Q: The target is a phosphopantetheine-binding protein from a Caulobacter species, possibly just one domain of it, and the binder is a 116-residue nanobody, numbered sequentially rather than by an antibody scheme.

Target: MSAQAMVKQDGGQDSVRRVLALVDAMLARKQRPAAAPDGDLREAGLSSLDTVNLMLAVEGEFDLFLPQDEMTPENFRSAEAIARLVERVA

Starting nanobody: QVQLVESGGGLVQPRGSLRLSCAASGFTLDNFLVSWYRQAPGKEREMVSTITTGIGYTNYSDSVKGRFTISRDNAKNTVYLHMNSLKPEDTAVYYCNARSLGLNPWGQGTQVTVSS

Computed backbone of the complex, before any changes:
Amino acid sequence: MSAQAMVKQDGGQDSVRRVLALVDAMLARKQRPAAAPDGDLREAGLSSLDTVNLMLAVEGEFDLFLPQDEMTPENFRSAEAIARLVERVA
Amino acid sequence: QVQLVESGGGLVQPRGSLRLSCAASGFTLDNFLVSWYRQAPGKEREMVSTITTGIGYTNYSDSVKGRFTISRDNAKNTVYLHMNSLKPEDTAVYYCNARSLGLNPWGQGTQVTVSS
Repeated sequence: MSAQAMVKQDGGQDSVRRVLALVDAMLARKQRPAAAPDGDLREAGLSSLDTVNLMLAVEGEFDLFLPQDEMTPENFRSAEAIARLVERVA
Repeated sequence: QVQLVESGGGLVQPRGSLRLSCAASGFTLDNFLVSWYRQAPGKEREMVSTITTGIGYTNYSDSVKGRFTISRDNAKNTVYLHMNSLKPEDTAVYYCNARSLGLNPWGQGTQVTVSS
């Protein structure tokens, strides 16, 4: 067991923080302020295409396959909602 | 027809370098998660690196961080894996995958062998 494998133990806050890092990188490219953990991402400025790219980035970040029926507006409304999805699918 | 073709594999000395290519045909690599995986004999396939082609977010497995770099050339519809400081444990067949909401093609793989 590697040290990196042990570091990957996540609480709910670690998942939210990692999702926010992805979200905030996208918002920064659009010159928008950082999102609140529970903030609505469409209201924060993410378009429908941004949401698709965020879904893909989440799969890459967490090394997950998200089932298509889980890729819903409700599951991707906020960083916290995405983190709950990640923890449920993991 | 939708296809990914990996190339650039081969035999290399330890601490050497290789560049793998994953070229898409029949579609453009816009807004995909492009991933490199590898599988050594008798081992499970493992993720090596990913890039989101729409926004440029990259990720790496811990075993390759600092040694491998994933990049995209939009003009060539190709994703690269630059492998430096190669070790015998990097010996594997390397596969490219491109995922979107509608597509999930895989390449046939390219062999990388790092001799001792």

How does the starting design sit?

A: It lies against a mostly helical surface. In CDR1, N31 meets target L49 and N53, while L33 rests on L56, E59 and G60. In CDR2, T52 covers target L56 and A57, I55 reaches M26, R29 and N53, Y57 hydrogen-bonds to E61, and N59 to the G60 backbone. CDR3 sets R99 against target E59, F65 and L66, and L101 against V52 and M71. Framework M47 touches target D63.

Every structure and every effect on binding here comes from computation, not from experiment. Each variant is compared with the baseline, the best design up to that point.

Q: What does R99V do in CDR3?

A: It is predicted to be strongly deleterious. Arginine forms a salt bridge with target E59, lies against F65 and hydrogen-bonds to the L66 backbone. Valine has neither the charge nor the reach, which probably explains why the variant finds no reliable placement.

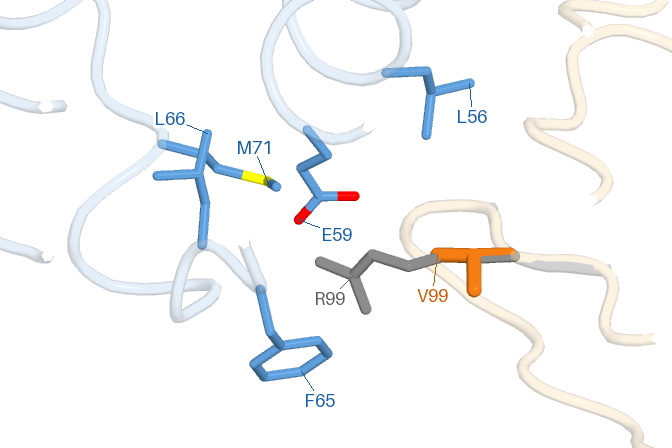
R99V, overlaid on the baseline pose near target E59, F65 and L66, with the old side chain gray, the new one orange and target residues blue. Each close-up shows one of several predicted models, with close polar atoms joined by dashes; some don't hold up in repeat predictions, and the text doesn't count them.

Q: And L101V, in the same loop?

A: The modelled interaction gets much weaker. Leucine makes hydrophobic contact with target V52 and M71, whereas the valine variant has no dependable pose. The shorter side chain may fall short of that patch.

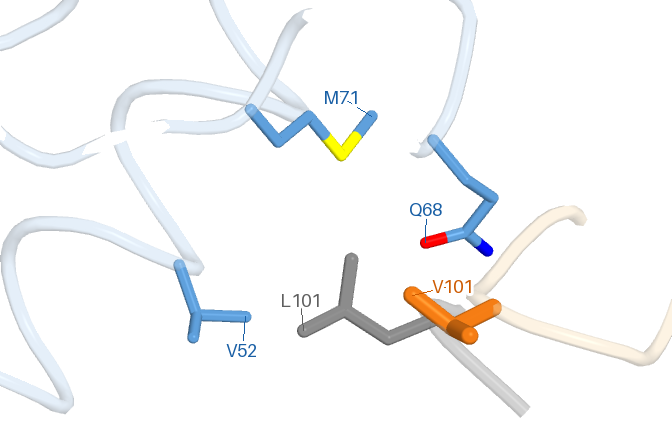
L101V with target V52, Q68 and M71.

Q: How does G54T fare in CDR2?

A: This variant is expected to be a far weaker binder. Glycine only grazes target R29 and N53, and with threonine the docking becomes uncertain. A side chain that branches next to the backbone might strain or crowd the loop.

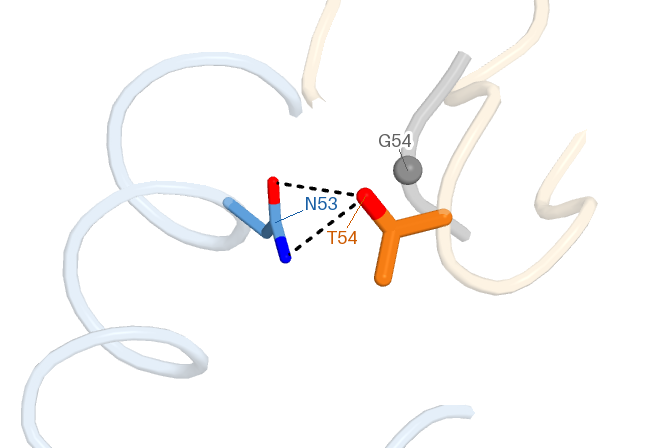
G54T beside target N53.

Q: What about T52R?

A: It is expected to reduce affinity sharply. The compact threonine sits on target L56 and A57, and no credible pose emerges with arginine. A long, charged side chain is probably hard to fit against that nonpolar stretch of helix.

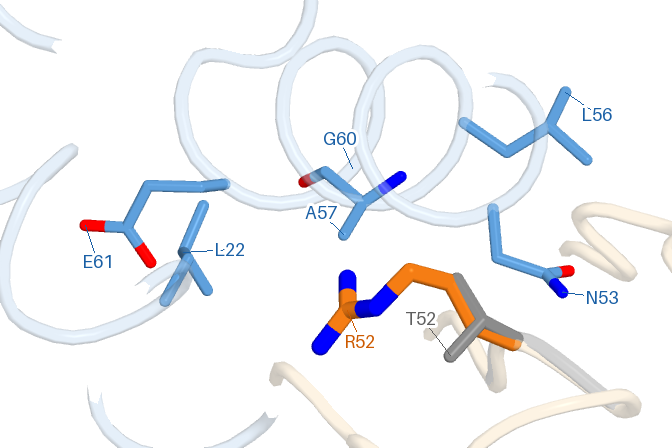
T52R, overlaid on the baseline pose near target L56, A57 and E61.

Q: What happens with N31S in CDR1?

A: The modelled interaction gets weaker. Serine keeps the hydrogen bond to target N53 but loses asparagine's packing against L49 and N53. The position seems to contribute through shape as well as hydrogen bonding.

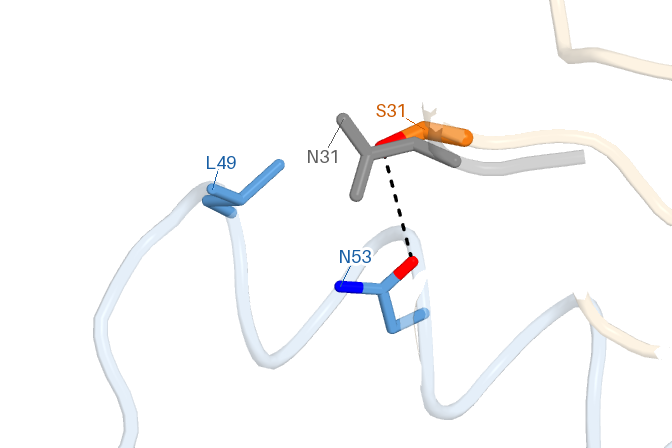
N31S with target L49 and N53.

Q: How about R99Y?

A: A large drop in affinity is predicted, and the complex cannot be placed with confidence. Tyrosine could in principle lie against target F65, but it cannot replace the salt bridge to E59, so bulk alone appears insufficient.

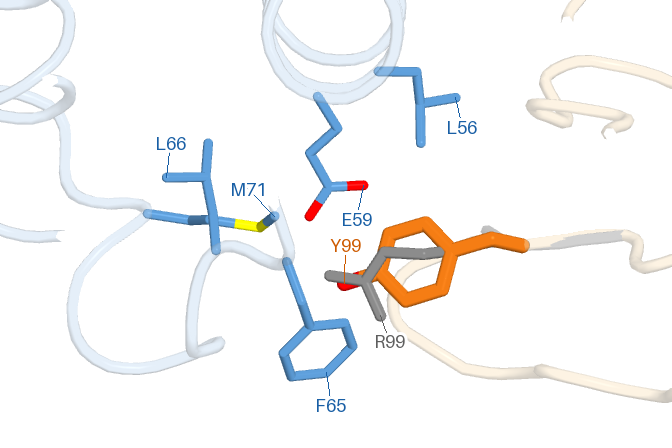
R99Y, overlaid on the baseline pose near target E59, F65 and L66.

Q: What does G54S do?

A: It is predicted to be beneficial, and this variant becomes the baseline. Like glycine, serine only brushes target R29 and N53, so the contacts do not explain the gain. It may steady the loop without threonine's extra bulk.

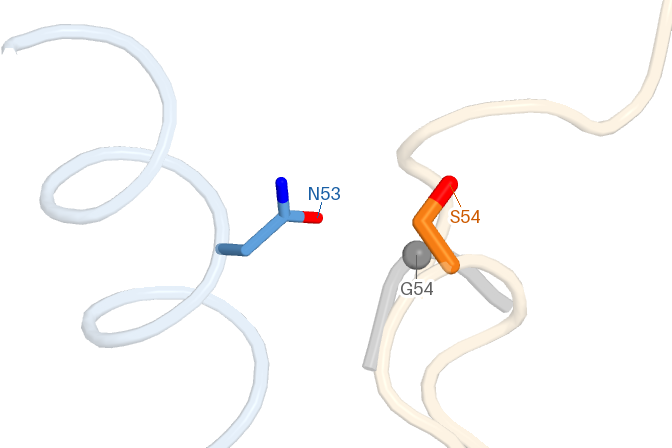
G54S beside target N53.

Q: From there, what about S54D?

A: The variant is expected to be a weaker binder, so serine stays. Aspartate could pair with target R29, but here it makes only the same glancing contact with R29 and N53. The contacts offer no clear cause for the loss.

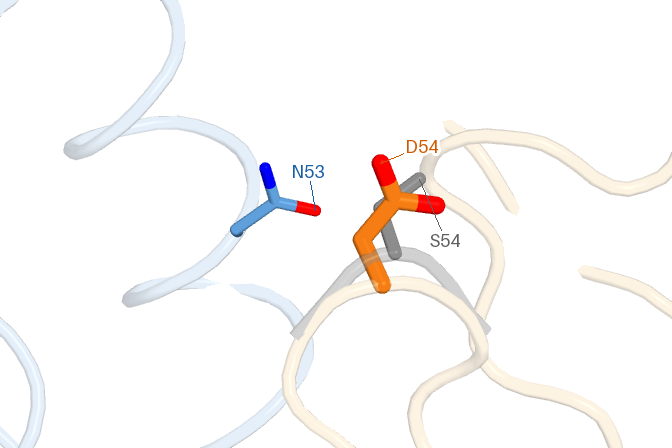
S54D beside target N53.

Q: And S54Y?

A: That mutation is predicted to be highly deleterious. Tyrosine packs against target M26 and N53 and makes a backbone hydrogen bond with R29, while binder N59 gains a bond to the E61 backbone. However, binder I55 loses its own bond to R29 and its packing on N53, and T52 comes off L56. The ring seems to gain its contacts by displacing its neighbours.

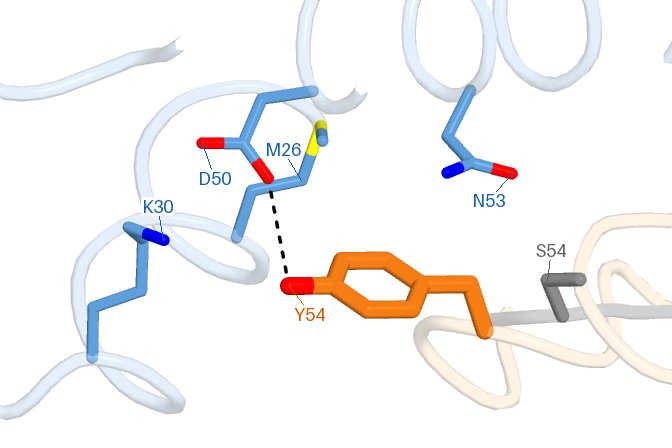
S54Y with target M26, K30, D50 and N53.

Q: What does N104R do in CDR3?

A: It is predicted to be about neutral and is not kept. Asparagine skims target F65, and arginine extends that faint contact to E59, L66 and M71. Meanwhile, binder R99 loses its packing on E59, and Y57 its packing on target A57. The added arginine forms no salt bridge of its own.

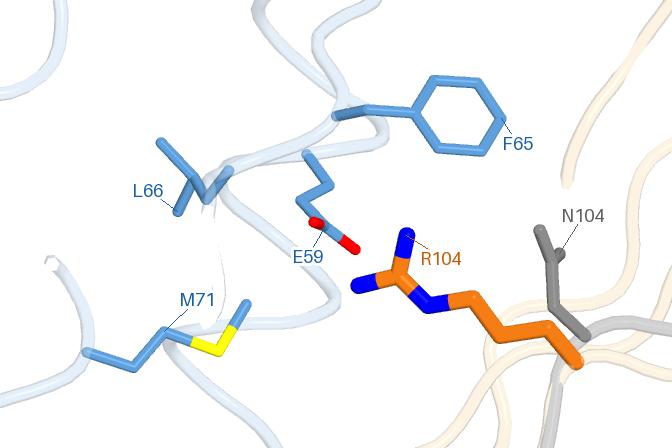
N104R with target E59, F65, L66 and M71.

Q: How does N59Q fare in CDR2?

A: The modelled interaction becomes far weaker, with no trustworthy pose. Asparagine hydrogen-bonds to the backbone of target G60. Glutamine offers the same amide one carbon farther out, which suggests that this bond depends on the right length.

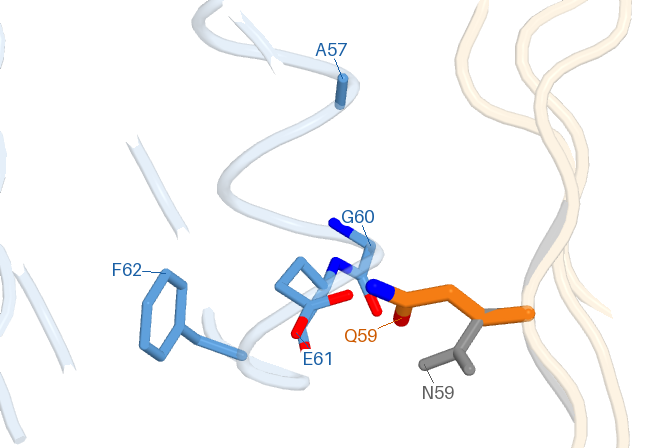
N59Q, overlaid on the baseline pose near target G60 and E61.

Q: What about Y57H?

A: It is expected to enhance affinity, and it joins G54S in the baseline. Histidine keeps tyrosine's packing on target L22 and E61 and the hydrogen bond to E61. Packing on target A57 is lost, as is binder T52's contact with L56. The smaller ring may fit more comfortably, though the contacts alone do not account for the improvement.

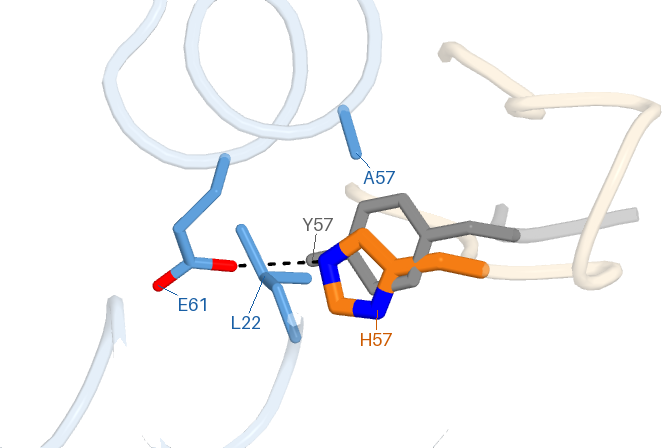
Y57H with target L22, A57 and E61.

Q: What happens with S54K?

A: A much weaker binder is expected. In the current baseline, S54 rests against target N53 and makes a backbone hydrogen bond with R29. With lysine the nanobody docks differently, and the residue makes a backbone hydrogen bond with target Q68 instead. Its length, or repulsion from R29, may disfavor the original arrangement.

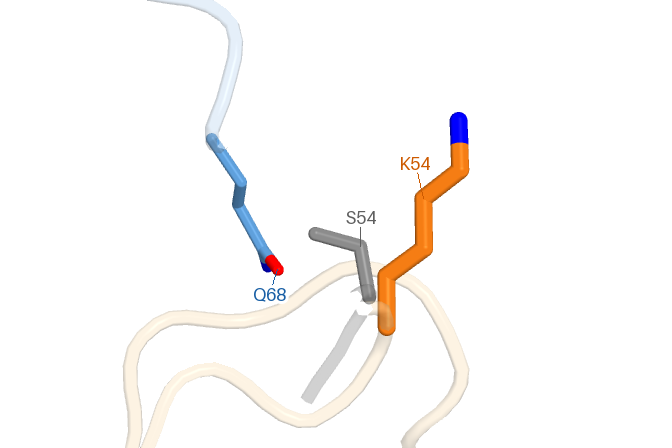
S54K near target Q68, with the earlier binder overlaid on the new pose.

Q: And T50Y?

A: It is expected to reduce affinity greatly. Threonine hardly reaches target G60, whereas tyrosine packs against G60 and E61 and hydrogen-bonds to E61. Binder N59 also bonds to E61, but gives up the G60 backbone, and H57 loses its bond to E61. The large ring apparently disrupts a more favorable network.

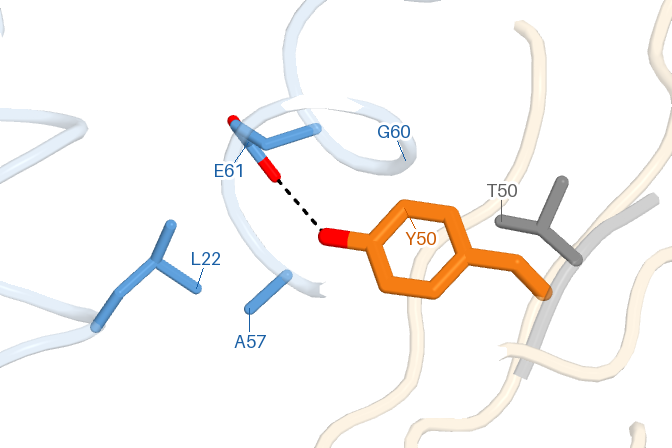
T50Y with target L22, A57, G60 and E61.

Q: What does R99A do?

A: It is predicted to be severely deleterious, leaving the pose uncertain. Alanine can supply neither the salt bridge to target E59 nor arginine's packing on F65. Since it is too small to cause crowding, the missing interactions are the likelier cause.

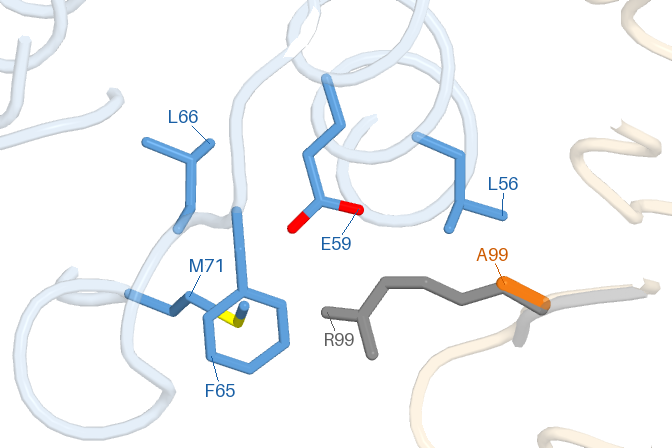
R99A, overlaid on the baseline pose near target E59, F65 and L66.

Q: How about T50N?

A: The modelled interaction gets stronger, and the mutation is carried forward with G54S and Y57H. Asparagine turns threonine's marginal contact with target G60 into packing and a hydrogen bond to its backbone. Binder T52 also regains L56, and R99 recovers its bond to the L66 backbone. Glycine leaves the target's main chain accessible, and a small amide seems able to reach it without displacing neighbours.

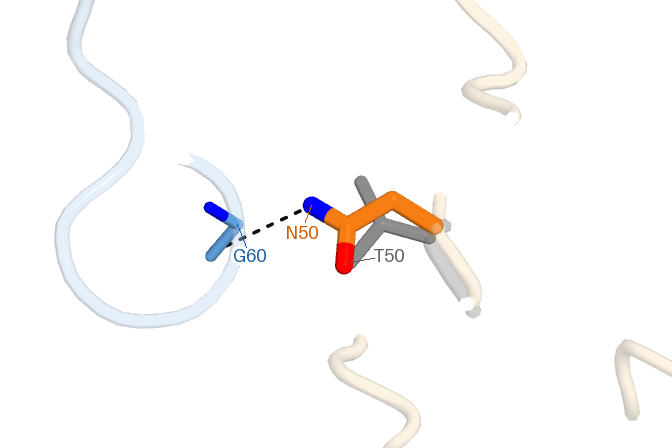
T50N beside target G60.

Q: What does R99Y do on this baseline?

A: Again it is expected to reduce affinity sharply, and no convincing pose appears. In the baseline, arginine engages target E59, F65 and the L66 backbone, and the changes in CDR2 apparently cannot compensate for its removal.

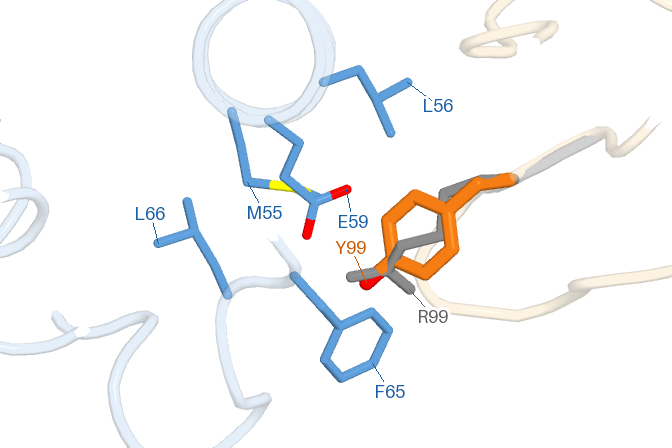
R99Y, overlaid on the baseline pose near target M55, E59, F65 and L66.

Q: And S54D in this setting?

A: Here it is predicted to be roughly neutral, so the baseline keeps serine. Serine only grazes target R29 and N53 in this model, while aspartate packs against N53 and makes both a salt bridge and a backbone hydrogen bond with R29. The cost of removing water from charged groups may offset these gains. The mutation was predicted to be deleterious earlier, so its effect seems to depend on its surroundings.

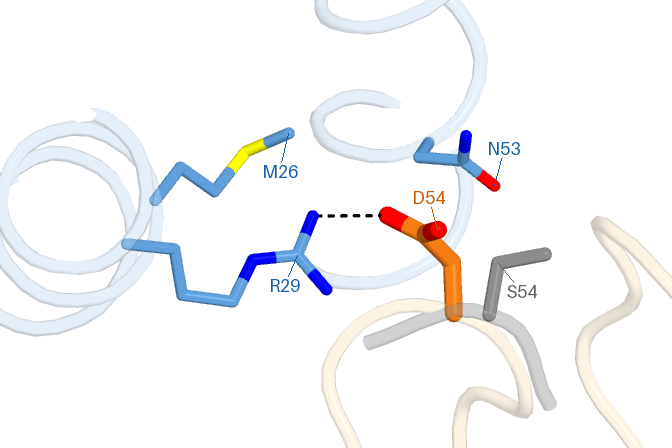
S54D with target M26, R29 and N53.

Q: Which design comes out best overall?

A: The one carrying T50N, G54S and Y57H, all in CDR2. Its interface is confidently modelled, and it is expected to be a much stronger binder than the starting design.

Final nanobody: QVQLVESGGGLVQPRGSLRLSCAASGFTLDNFLVSWYRQAPGKEREMVSNITTSIGHTNYSDSVKGRFTISRDNAKNTVYLHMNSLKPEDTAVYYCNARSLGLNPWGQGTQVTVSS

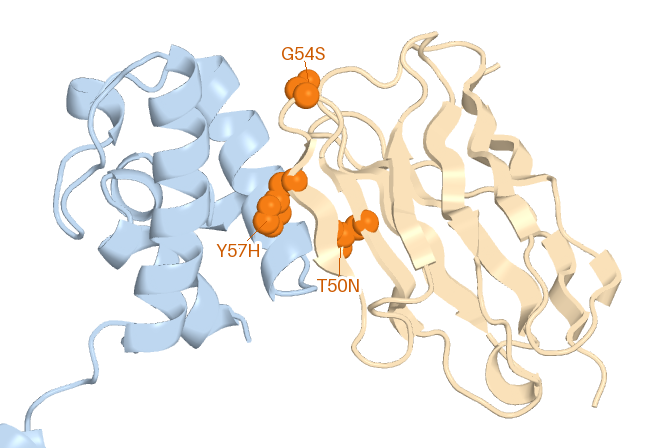
The whole final complex, with the target pale blue, the binder pale orange and the side chains that differ from the start as orange spheres.

Q: What does this target want from a binder?

A: The predictions favor arginine at binder position 99, pairing with target E59, lying against F65 and bonding to the L66 backbone. Valine, tyrosine and alanine all do far worse there. They also favor asparagines at 50 and 59 for the backbone of target G60, and histidine at 57 for L22 and E61.

Around these polar contacts, the preferred choices are leucine at 101 for target V52, compact threonine at 52 for L56 and A57, and asparagine at 31 for N53. Binder L33, M47 and I55 also line the interface, though no variant tests them. At 54, a small, unbranched serine is favored, and aspartate is at best neutral.

The predictions argue against shortening binder residues 31 or 101, lengthening 59, branching at 54, or putting large side chains at 50, 52 or 54. Extra contacts look useful here only when the neighbouring residues keep theirs.